The target is a NimA-like nitroimidazole reductase from Corynebacterium renale, an FMN-containing flavoprotein of the pyridoxamine 5'-phosphate oxidase superfamily.

Target sequence: MSEVHAILGNMTTSPITELTRAESLDKLRTLNIGRLVVHRSEDIDIFPINYAVDEESDIYIHTTAGDKLFSLTLNPDVLFEVDDFSTTNAWSVIVRGQAAVVEKQADIAHAESLEMRTWIPTPKDTFVRIQPAEVSGRAFTLQK

Starting antibody Fv: VH: QVQLQESGPGLVAPSQSLSITCTVSGFDLDDYRLNWVRQPPGKGLEWLGMITSSGSEYYNSALKSRLSISKDNSKSQVFLKMNSLHTDDTARYYCARSWHRNLHYWGQGTTLTVSS VL: DIVLTQSPASLSASVGETVTITCRASGNIKNLFAWYQQKQGKSPQLLVYYAKFLKDGVPSRFSGSGSGTQYSLKINSLQPEDFGSYYCQHSLKYRSTFGGGTKLEIK

Predicted structure:
């Protein structure tokens, strides 16, 4: 069997692959911008945000106080999504979880230690933690 | 309730290999880092390495060539393997679970004696 | 690798005294720094993390301080249960190192 036949035999792939929880969380660790979906009054809102994932796979965002934080006090259920696309491959990870404002000074110190970049260059005042309940990820082989 | 328990051979001859098992309960190995730390008799603590939730491995640079850490999530076990044992490897061996980069939960440790 | 130099290596004190143990890092560890207590025959236990925050259940007579390369653990009004060994640790990045330890003995 020539090298050409071995190579051709290995080119067959599924167009969609489900990622494990661990693989999905590792994908999140490679990027720093995602989309947070919250309930706000009678609406659903989506915001681009900067994030970091800690060692226990909790997701931290650094934000200013405002409408987004008020929505979390009313309904802490959130969705969080991150994706990445190249010309030939892509992946998408969706997290369903509970979001809460980080209030204890020790927990704020932990959030600060993650060295996340501020999305909006304002005085930093608030961290939010998302505790993942469900994590789903998919990887795609793209056609040219 | 988080629990960790180490088990190992107790006594091993020099130049042989060691395998120590950490059996855990009360948490999922896919959610936390697991560390190995040893303590020679009458001496201080030495960090050996850790395995992340996703399976990446990091080692004490002075010992890296002799160490291997692995895990089996289905058995809730983490393994420390060490090759080419010396009498200097005589120590109590602990596994410890990280939380926020700190070692929050420790096993009781198991003693390894390396002697002919 | 970052080296932690812990001092003193041993310390004798009486119940009720106040003691300070120090730890110097060979490079900036950004407060990713912890203190552990080990009583004779027992496993180590976390006392202080992120340089200054007490683990839940640790008495307030313990306090951590410092930043950058210099860190301290202070124990006010020593109690009989405080005697044992103390270790500092850094956890910068994916590596960890312990200090050499301080044995705190009753005078």

The site includes an acidic loop pair, E55 and E56, and strand residues S57, Y60 and R129. Helical stretches contribute R21 to R29 and Q105 to L114. Target residues have no prefix, while H: and L: mark the binder's heavy and light chains, each numbered sequentially.

All structures and binding outcomes here are computed, and none has been measured. Each design edits the incumbent, the best design so far.

## Design 1

By the model's reckoning, H:W99R + H:H100T + H:R101V + L:Y50N is a far weaker binder than the incumbent starting Fv. In the incumbent, H:W99 rests against E56, H:H100 hydrogen-bonds to E56 and H110, H:R101 forms a salt bridge with E55, and L:Y50 bonds to H110. The variant cannot be placed reliably, plausibly because three of these side chains become shorter at once.

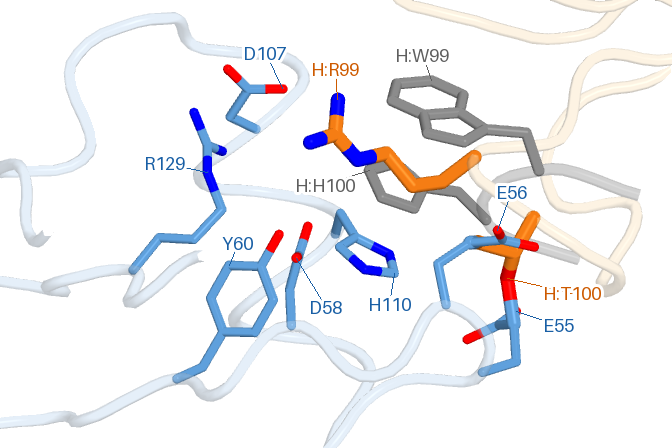
H:H100T + H:W99R near E55, E56 and H110, with old side chains gray, new ones orange and target residues blue. These views use one predicted model apiece and draw its polar contacts as dashes; the text goes by what most predictions agree on, which may be fewer bonds.

## Design 2

The affinity of H:D31K + H:S54K + H:H100L + L:Y50L is estimated to be far below the incumbent's. Lysines replace a salt-bridge partner of R21 and a small hydrogen-bond partner of D26, and neither leucine side chain can bond to H110. No dependable pose emerges, so repulsion from R21 and lost polar contacts are only possible causes.

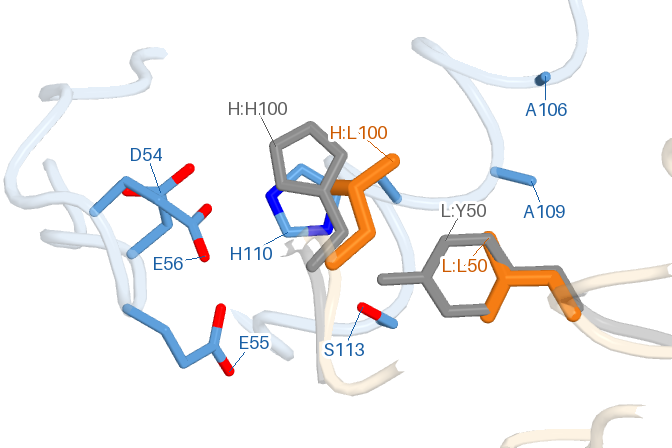
H:H100L + L:Y50L laid onto the incumbent's pose near E56 and H110.

## Design 3

H:S98L + H:R101K + L:L32G + L:Y49W on the target: a large predicted impairment. H:S98 and L:L32 only graze E56 and S113 respectively, while L:Y49 lies against A106. Lysine keeps the charge of H:R101 but lacks its branched guanidinium group, which may matter for reaching both E55 and S113. The variant's own contacts are uncertain.

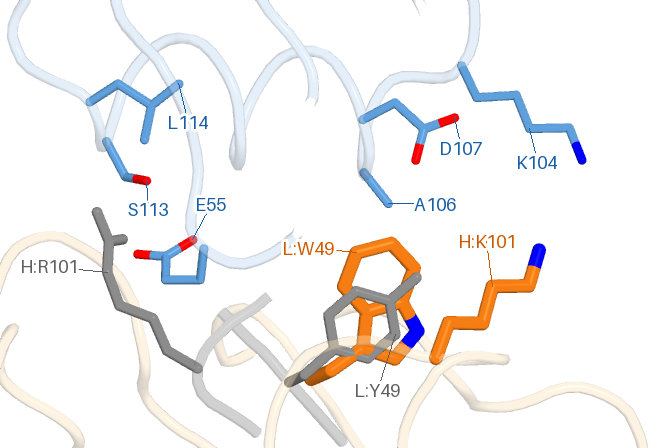
H:R101K + L:Y49W overlaid on the incumbent's pose near E55, A106 and S113.

## Design 4

As a variant of the incumbent, H:Y32I + H:H100Y + L:Y50F + L:F53K is predicted to bind much more weakly. It removes the ring of H:Y32 from E56 and that of L:F53 from Q105, A106 and A109. Both partners of H110 also change, L:Y50 losing its hydrogen-bonding hydroxyl. The complex is too uncertain to single out a cause.

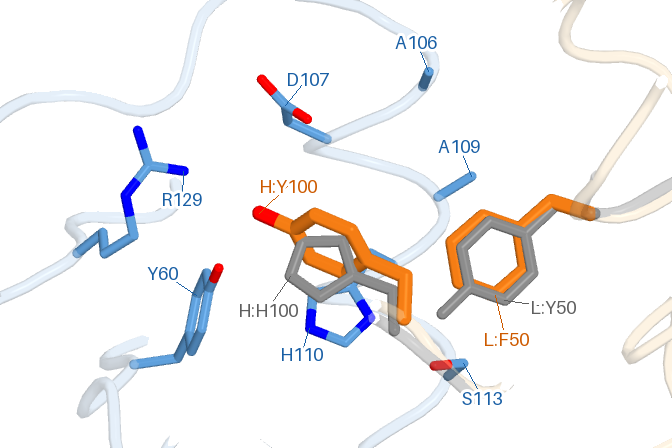
H:H100Y + L:Y50F on the incumbent's pose near D107, H110 and R129.

## Design 5

The binder bearing H:R33N + H:H100Y + H:R101K is expected to engage the target far less tightly than the incumbent. Both arginines beside E55 go, along with the histidine bridging E56 and H110. Poorer complementarity to the acidic loop is a reasonable guess, though no trustworthy pose supports it.

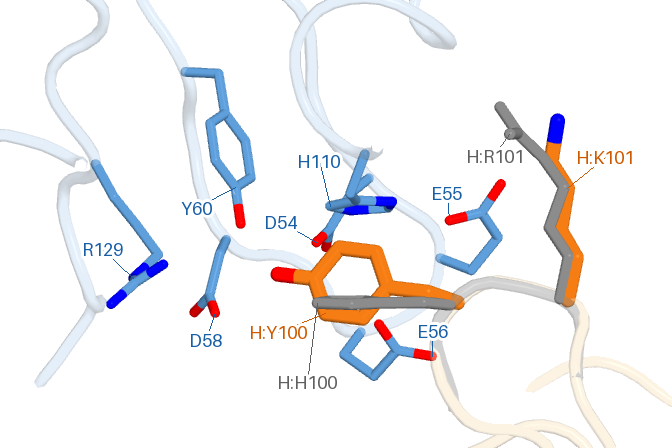
H:H100Y + H:R101K superimposed on the incumbent's pose near E55, E56 and H110.

## Design 6

The model rates H:R33D + H:S53T + H:R101Y a much weaker binder than the incumbent. H:S53 merely brushes R29, but the other edits remove two positive charges near E55 and add a negative one. That probably suits an acidic surface badly, and the variant finds no settled position.

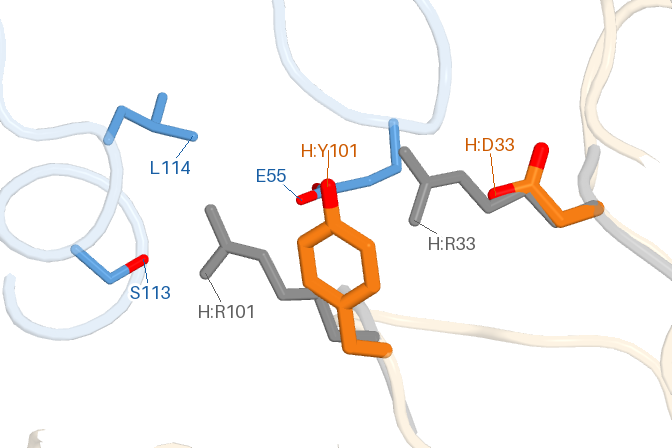
H:R101Y + H:R33D laid onto the incumbent's pose near E55 and S113.

## Design 7

Estimated affinity for H:R33K + H:H100W + L:F53W is far lower than the incumbent's. The charge beside E55 is kept, but bulkier rings replace those at H110 and the A106 patch. Crowding is possible, although the model cannot place the variant with confidence.

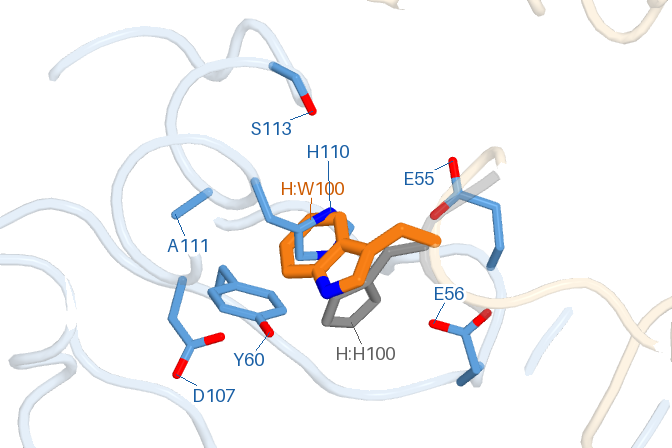
H:H100W overlaid on the incumbent's pose near E56, Y60 and H110.

## Design 8

H:Y32R + H:H100Y + L:F33L on the target: a predicted improvement, and the new incumbent. H:Y100 still lies against H110 but trades histidine's side-chain hydrogen bonds for ones to D107 and R129, presumably through its longer reach. H:R32 keeps the packing on E56 and brings a complementary charge, while L:L33 makes no lasting contact. H:R101 gains a bond to the S113 backbone, and H:W99 loosens from E56.

H:H100Y also appears in designs 4 and 5, so any benefit seems to depend on the accompanying edits.

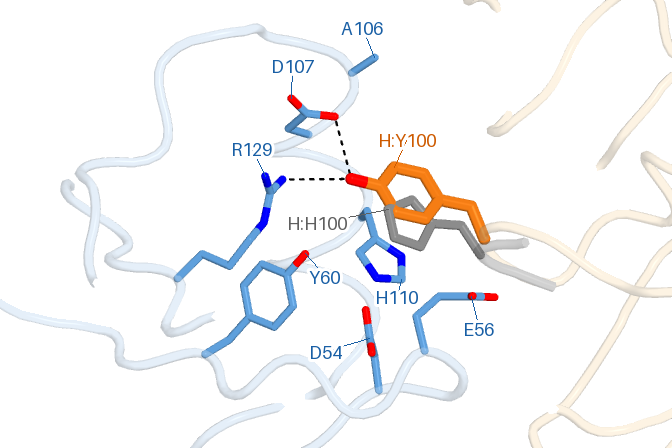
H:H100Y among Y60, D107, H110 and R129.

## Design 9

Built on the new incumbent, H:R33L + H:R97D + H:R101Y + L:Y49W is modelled as a far weaker binder. It gives up the H:R33 salt bridge to E55 and the arginine bonded to S113, puts an acid near E56, and enlarges the ring at A106. No reliable pose results, and losing three arginines is a likely reason.

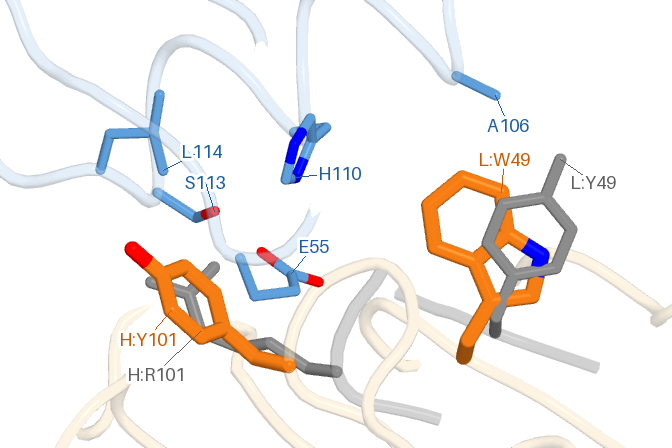
H:R101Y + L:Y49W near E55, A106 and S113.

## Design 10

With H:D30Y + H:Y100F + L:F53I, the binder is predicted to hold the target much less tightly than the incumbent. H:D30 only skims A22, so the likelier costs are the H:Y100 hydroxyl, which serves D107 and R129, and the ring over A106. The variant's placement is too doubtful to confirm this.

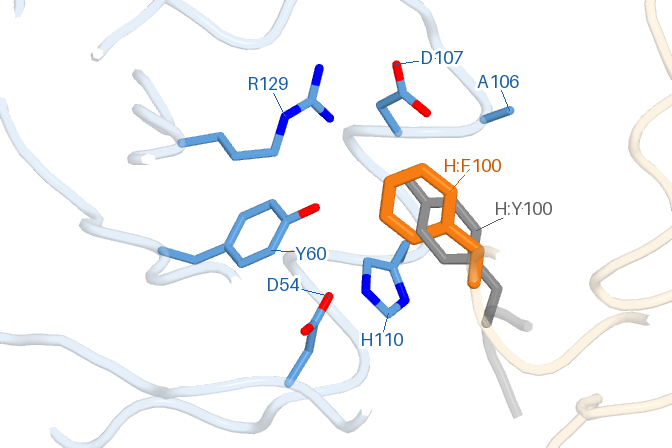
H:Y100F near D107, H110 and R129.

## Design 11

By the model's reckoning, H:D28S + H:S98T + H:W99K + H:L103F binds more strongly than the incumbent, and all four edits carry forward. H:T98 hydrogen-bonds to E55, which serine only grazes. H:K99 touches E55 and E56 lightly, and H:S28 and H:F103 make no steady contact. Adding a lysine and dropping an aspartate may also suit the acidic site, but no edit is tested alone.

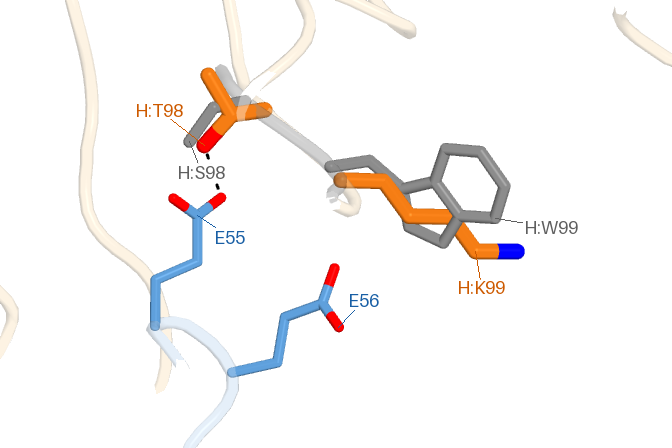
H:S98T + H:W99K beside E55 and E56.

## Design 12

The affinity of H:D31P + H:R32H + H:S53M + H:R101N is computed to fall far below the incumbent's. The edits remove the acid paired with R21 and the arginines bonded to the E56 backbone and S113, and add bulk near A22. Histidine and asparagine may be too short to substitute, though no convincing pose is available to check.

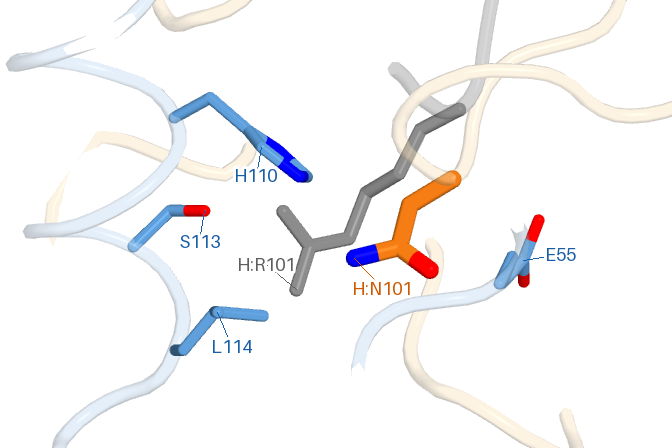
H:R101N near E55, H110 and S113.

## Design 13

H:D31L + H:R33Q + H:N102S + L:Y94N on the target: a modelled improvement, which becomes the incumbent. H:L31 nestles against R21 and S57 and bonds to S57 through its backbone, while H:D30 takes over the R21 salt bridge. The loop thus appears to gain packing without sacrificing that charge pair.

H:Q33 stays against E55 without a salt bridge, H:T98 shifts from bonding to packing there, and the H:Y100 backbone bond moves from E56 to E55. H:S102 and L:N94 have no stable target contact.

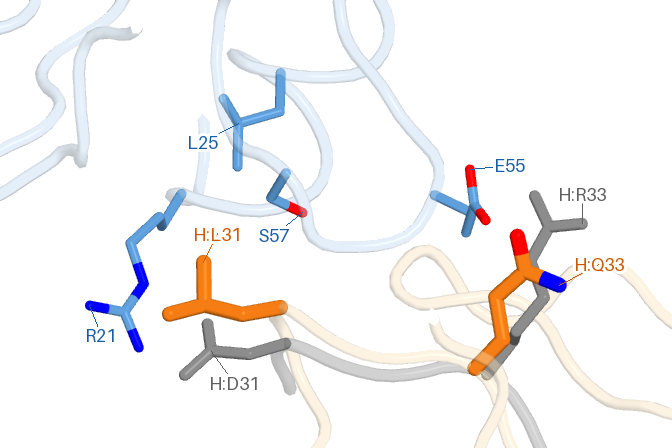
H:D31L + H:R33Q near R21, E55 and S57.

## Design 14

As a variant of this incumbent, H:D30T + H:Y100G + L:Y50R is expected to be a far weaker binder. Threonine cannot form the R21 salt bridge, glycine has no side chain to offer D107 or H110, and H110 loses its other tyrosine too. These losses plausibly explain why no clear pose is found.

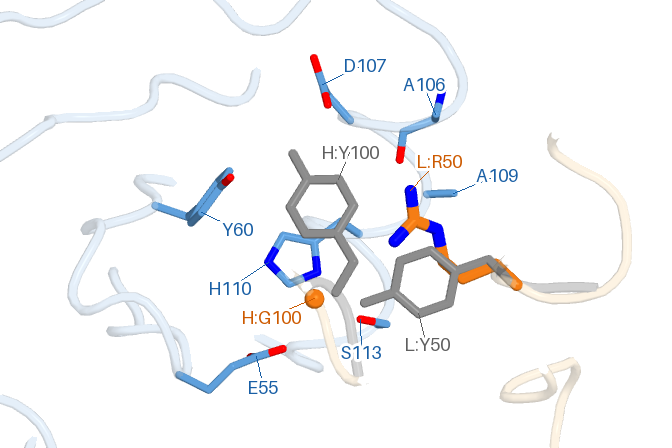
H:Y100G + L:Y50R on the incumbent's pose near D107 and H110.

## Design 15

The binder bearing H:L31I + H:R32V + H:K99R + L:F53I is predicted to engage far less tightly than the incumbent. H:I31, H:V32 and H:R99 only brush the acidic loop. The salt bridges to E56 and R21 disappear, as does packing by H:Y100 on D107 and H:R101 on S113. L:I53 retains phenylalanine's partners, which points toward the heavy-chain edits, perhaps the two adjacent β-branched residues.

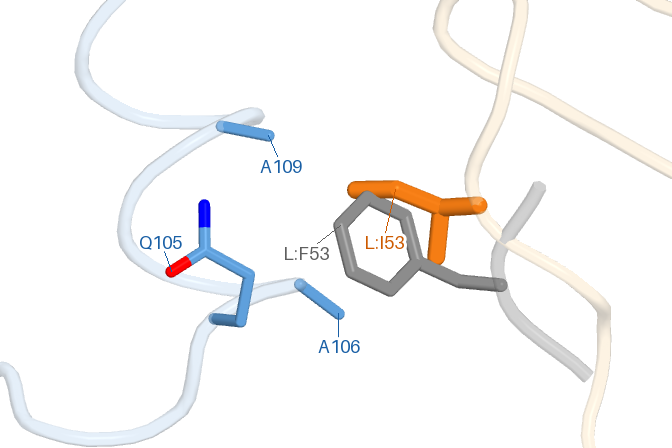
L:F53I against Q105, A106 and A109.

## Design 16

The model judges H:L31D + H:S54G + H:K99H about as good a binder as the incumbent, which stays. H:D31 reclaims the R21 salt bridge from H:D30 but loses leucine's contacts. H:G54 gives up the D26 hydrogen bond, and H:R32 its bond to the E56 backbone. A new bond from H:H99 to E56 may compensate.

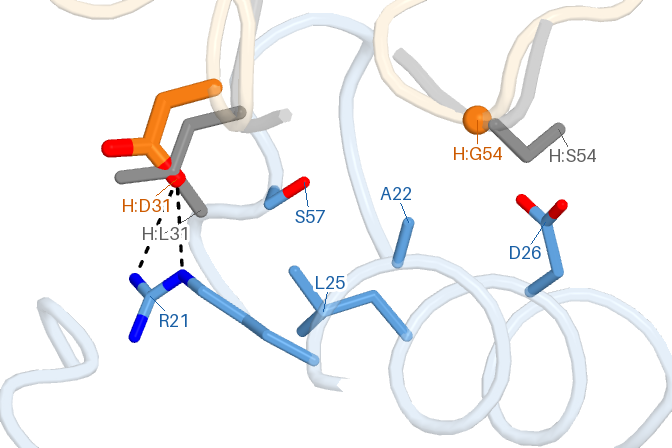
H:L31D + H:S54G near R21, D26 and S57.

## Design 17

For H:D30Y + H:L31P + L:Y50L + L:F53W, estimated affinity is far lower than the incumbent's. H:Y30 swaps a salt bridge for packing on R21 and L25. Proline, which lacks a backbone NH, loses the S57 bond. L:L50 touches A109 and H110 without hydrogen bonding, while L:W53 keeps the same partners. Bonds from H:R32 to the E56 backbone and H:R101 to S113 also go, suggesting that packing cannot replace this polar network.

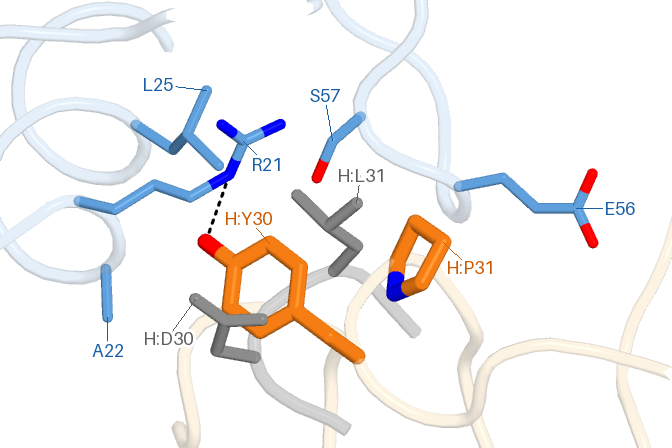
H:L31P + H:D30Y near R21, L25 and S57.

## What the predictions favor

Design 13 is the overall best, with a confidently modelled interface and far better predicted binding than the start. It combines the edits of designs 8, 11 and 13.

Final sequence: VH: QVQLQESGPGLVAPSQSLSITCTVSGFSLDLRQLNWVRQPPGKGLEWLGMITSSGSEYYNSALKSRLSISKDNSKSQVFLKMNSLHTDDTARYYCARTKYRSFHYWGQGTTLTVSS VL: DIVLTQSPASLSASVGETVTITCRASGNIKNLLAWYQQKQGKSPQLLVYYAKFLKDGVPSRFSGSGSGTQYSLKINSLQPEDFGSYYCQHSLKNRSTFGGGTKLEIK

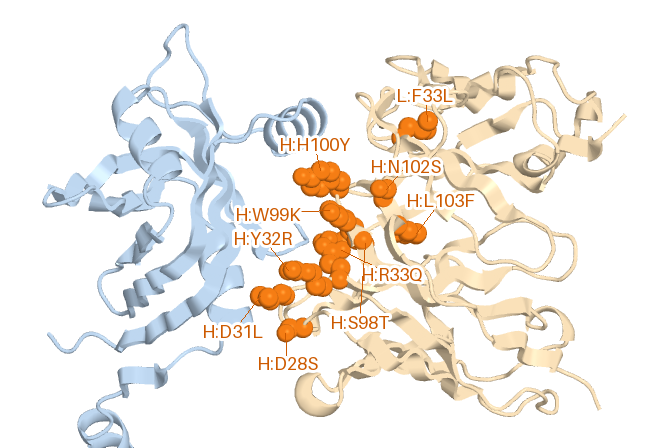
The final complex, with the target pale blue, the binder pale orange and side chains that differ from the start as orange spheres.

The predictions favor a basic, hydrogen-bonding surface over E55 and E56, supplied by H:R32, H:R97 and H:K99 and supported by H:Q33 and H:T98. They favor arginine at H:101 for S113, and tyrosines at H:100 and L:50 for packing and hydrogen bonds around D107 and H110. At the edges, aromatic L:Y49 and L:F53 cover the A106 patch, L:K30 pairs with E115, and an acid at H:30 or H:31 pairs with R21, with H:L31 adding packing when the acid is at H:30.

Positions H:33, H:54 and H:99 appear to allow some variation. Because edits always come in groups, individual preferences remain inferences. The predictions argue against adding acids next to E55 and E56, stripping the ring or hydroxyl from the tyrosines at H110, and replacing H:R101, even with lysine.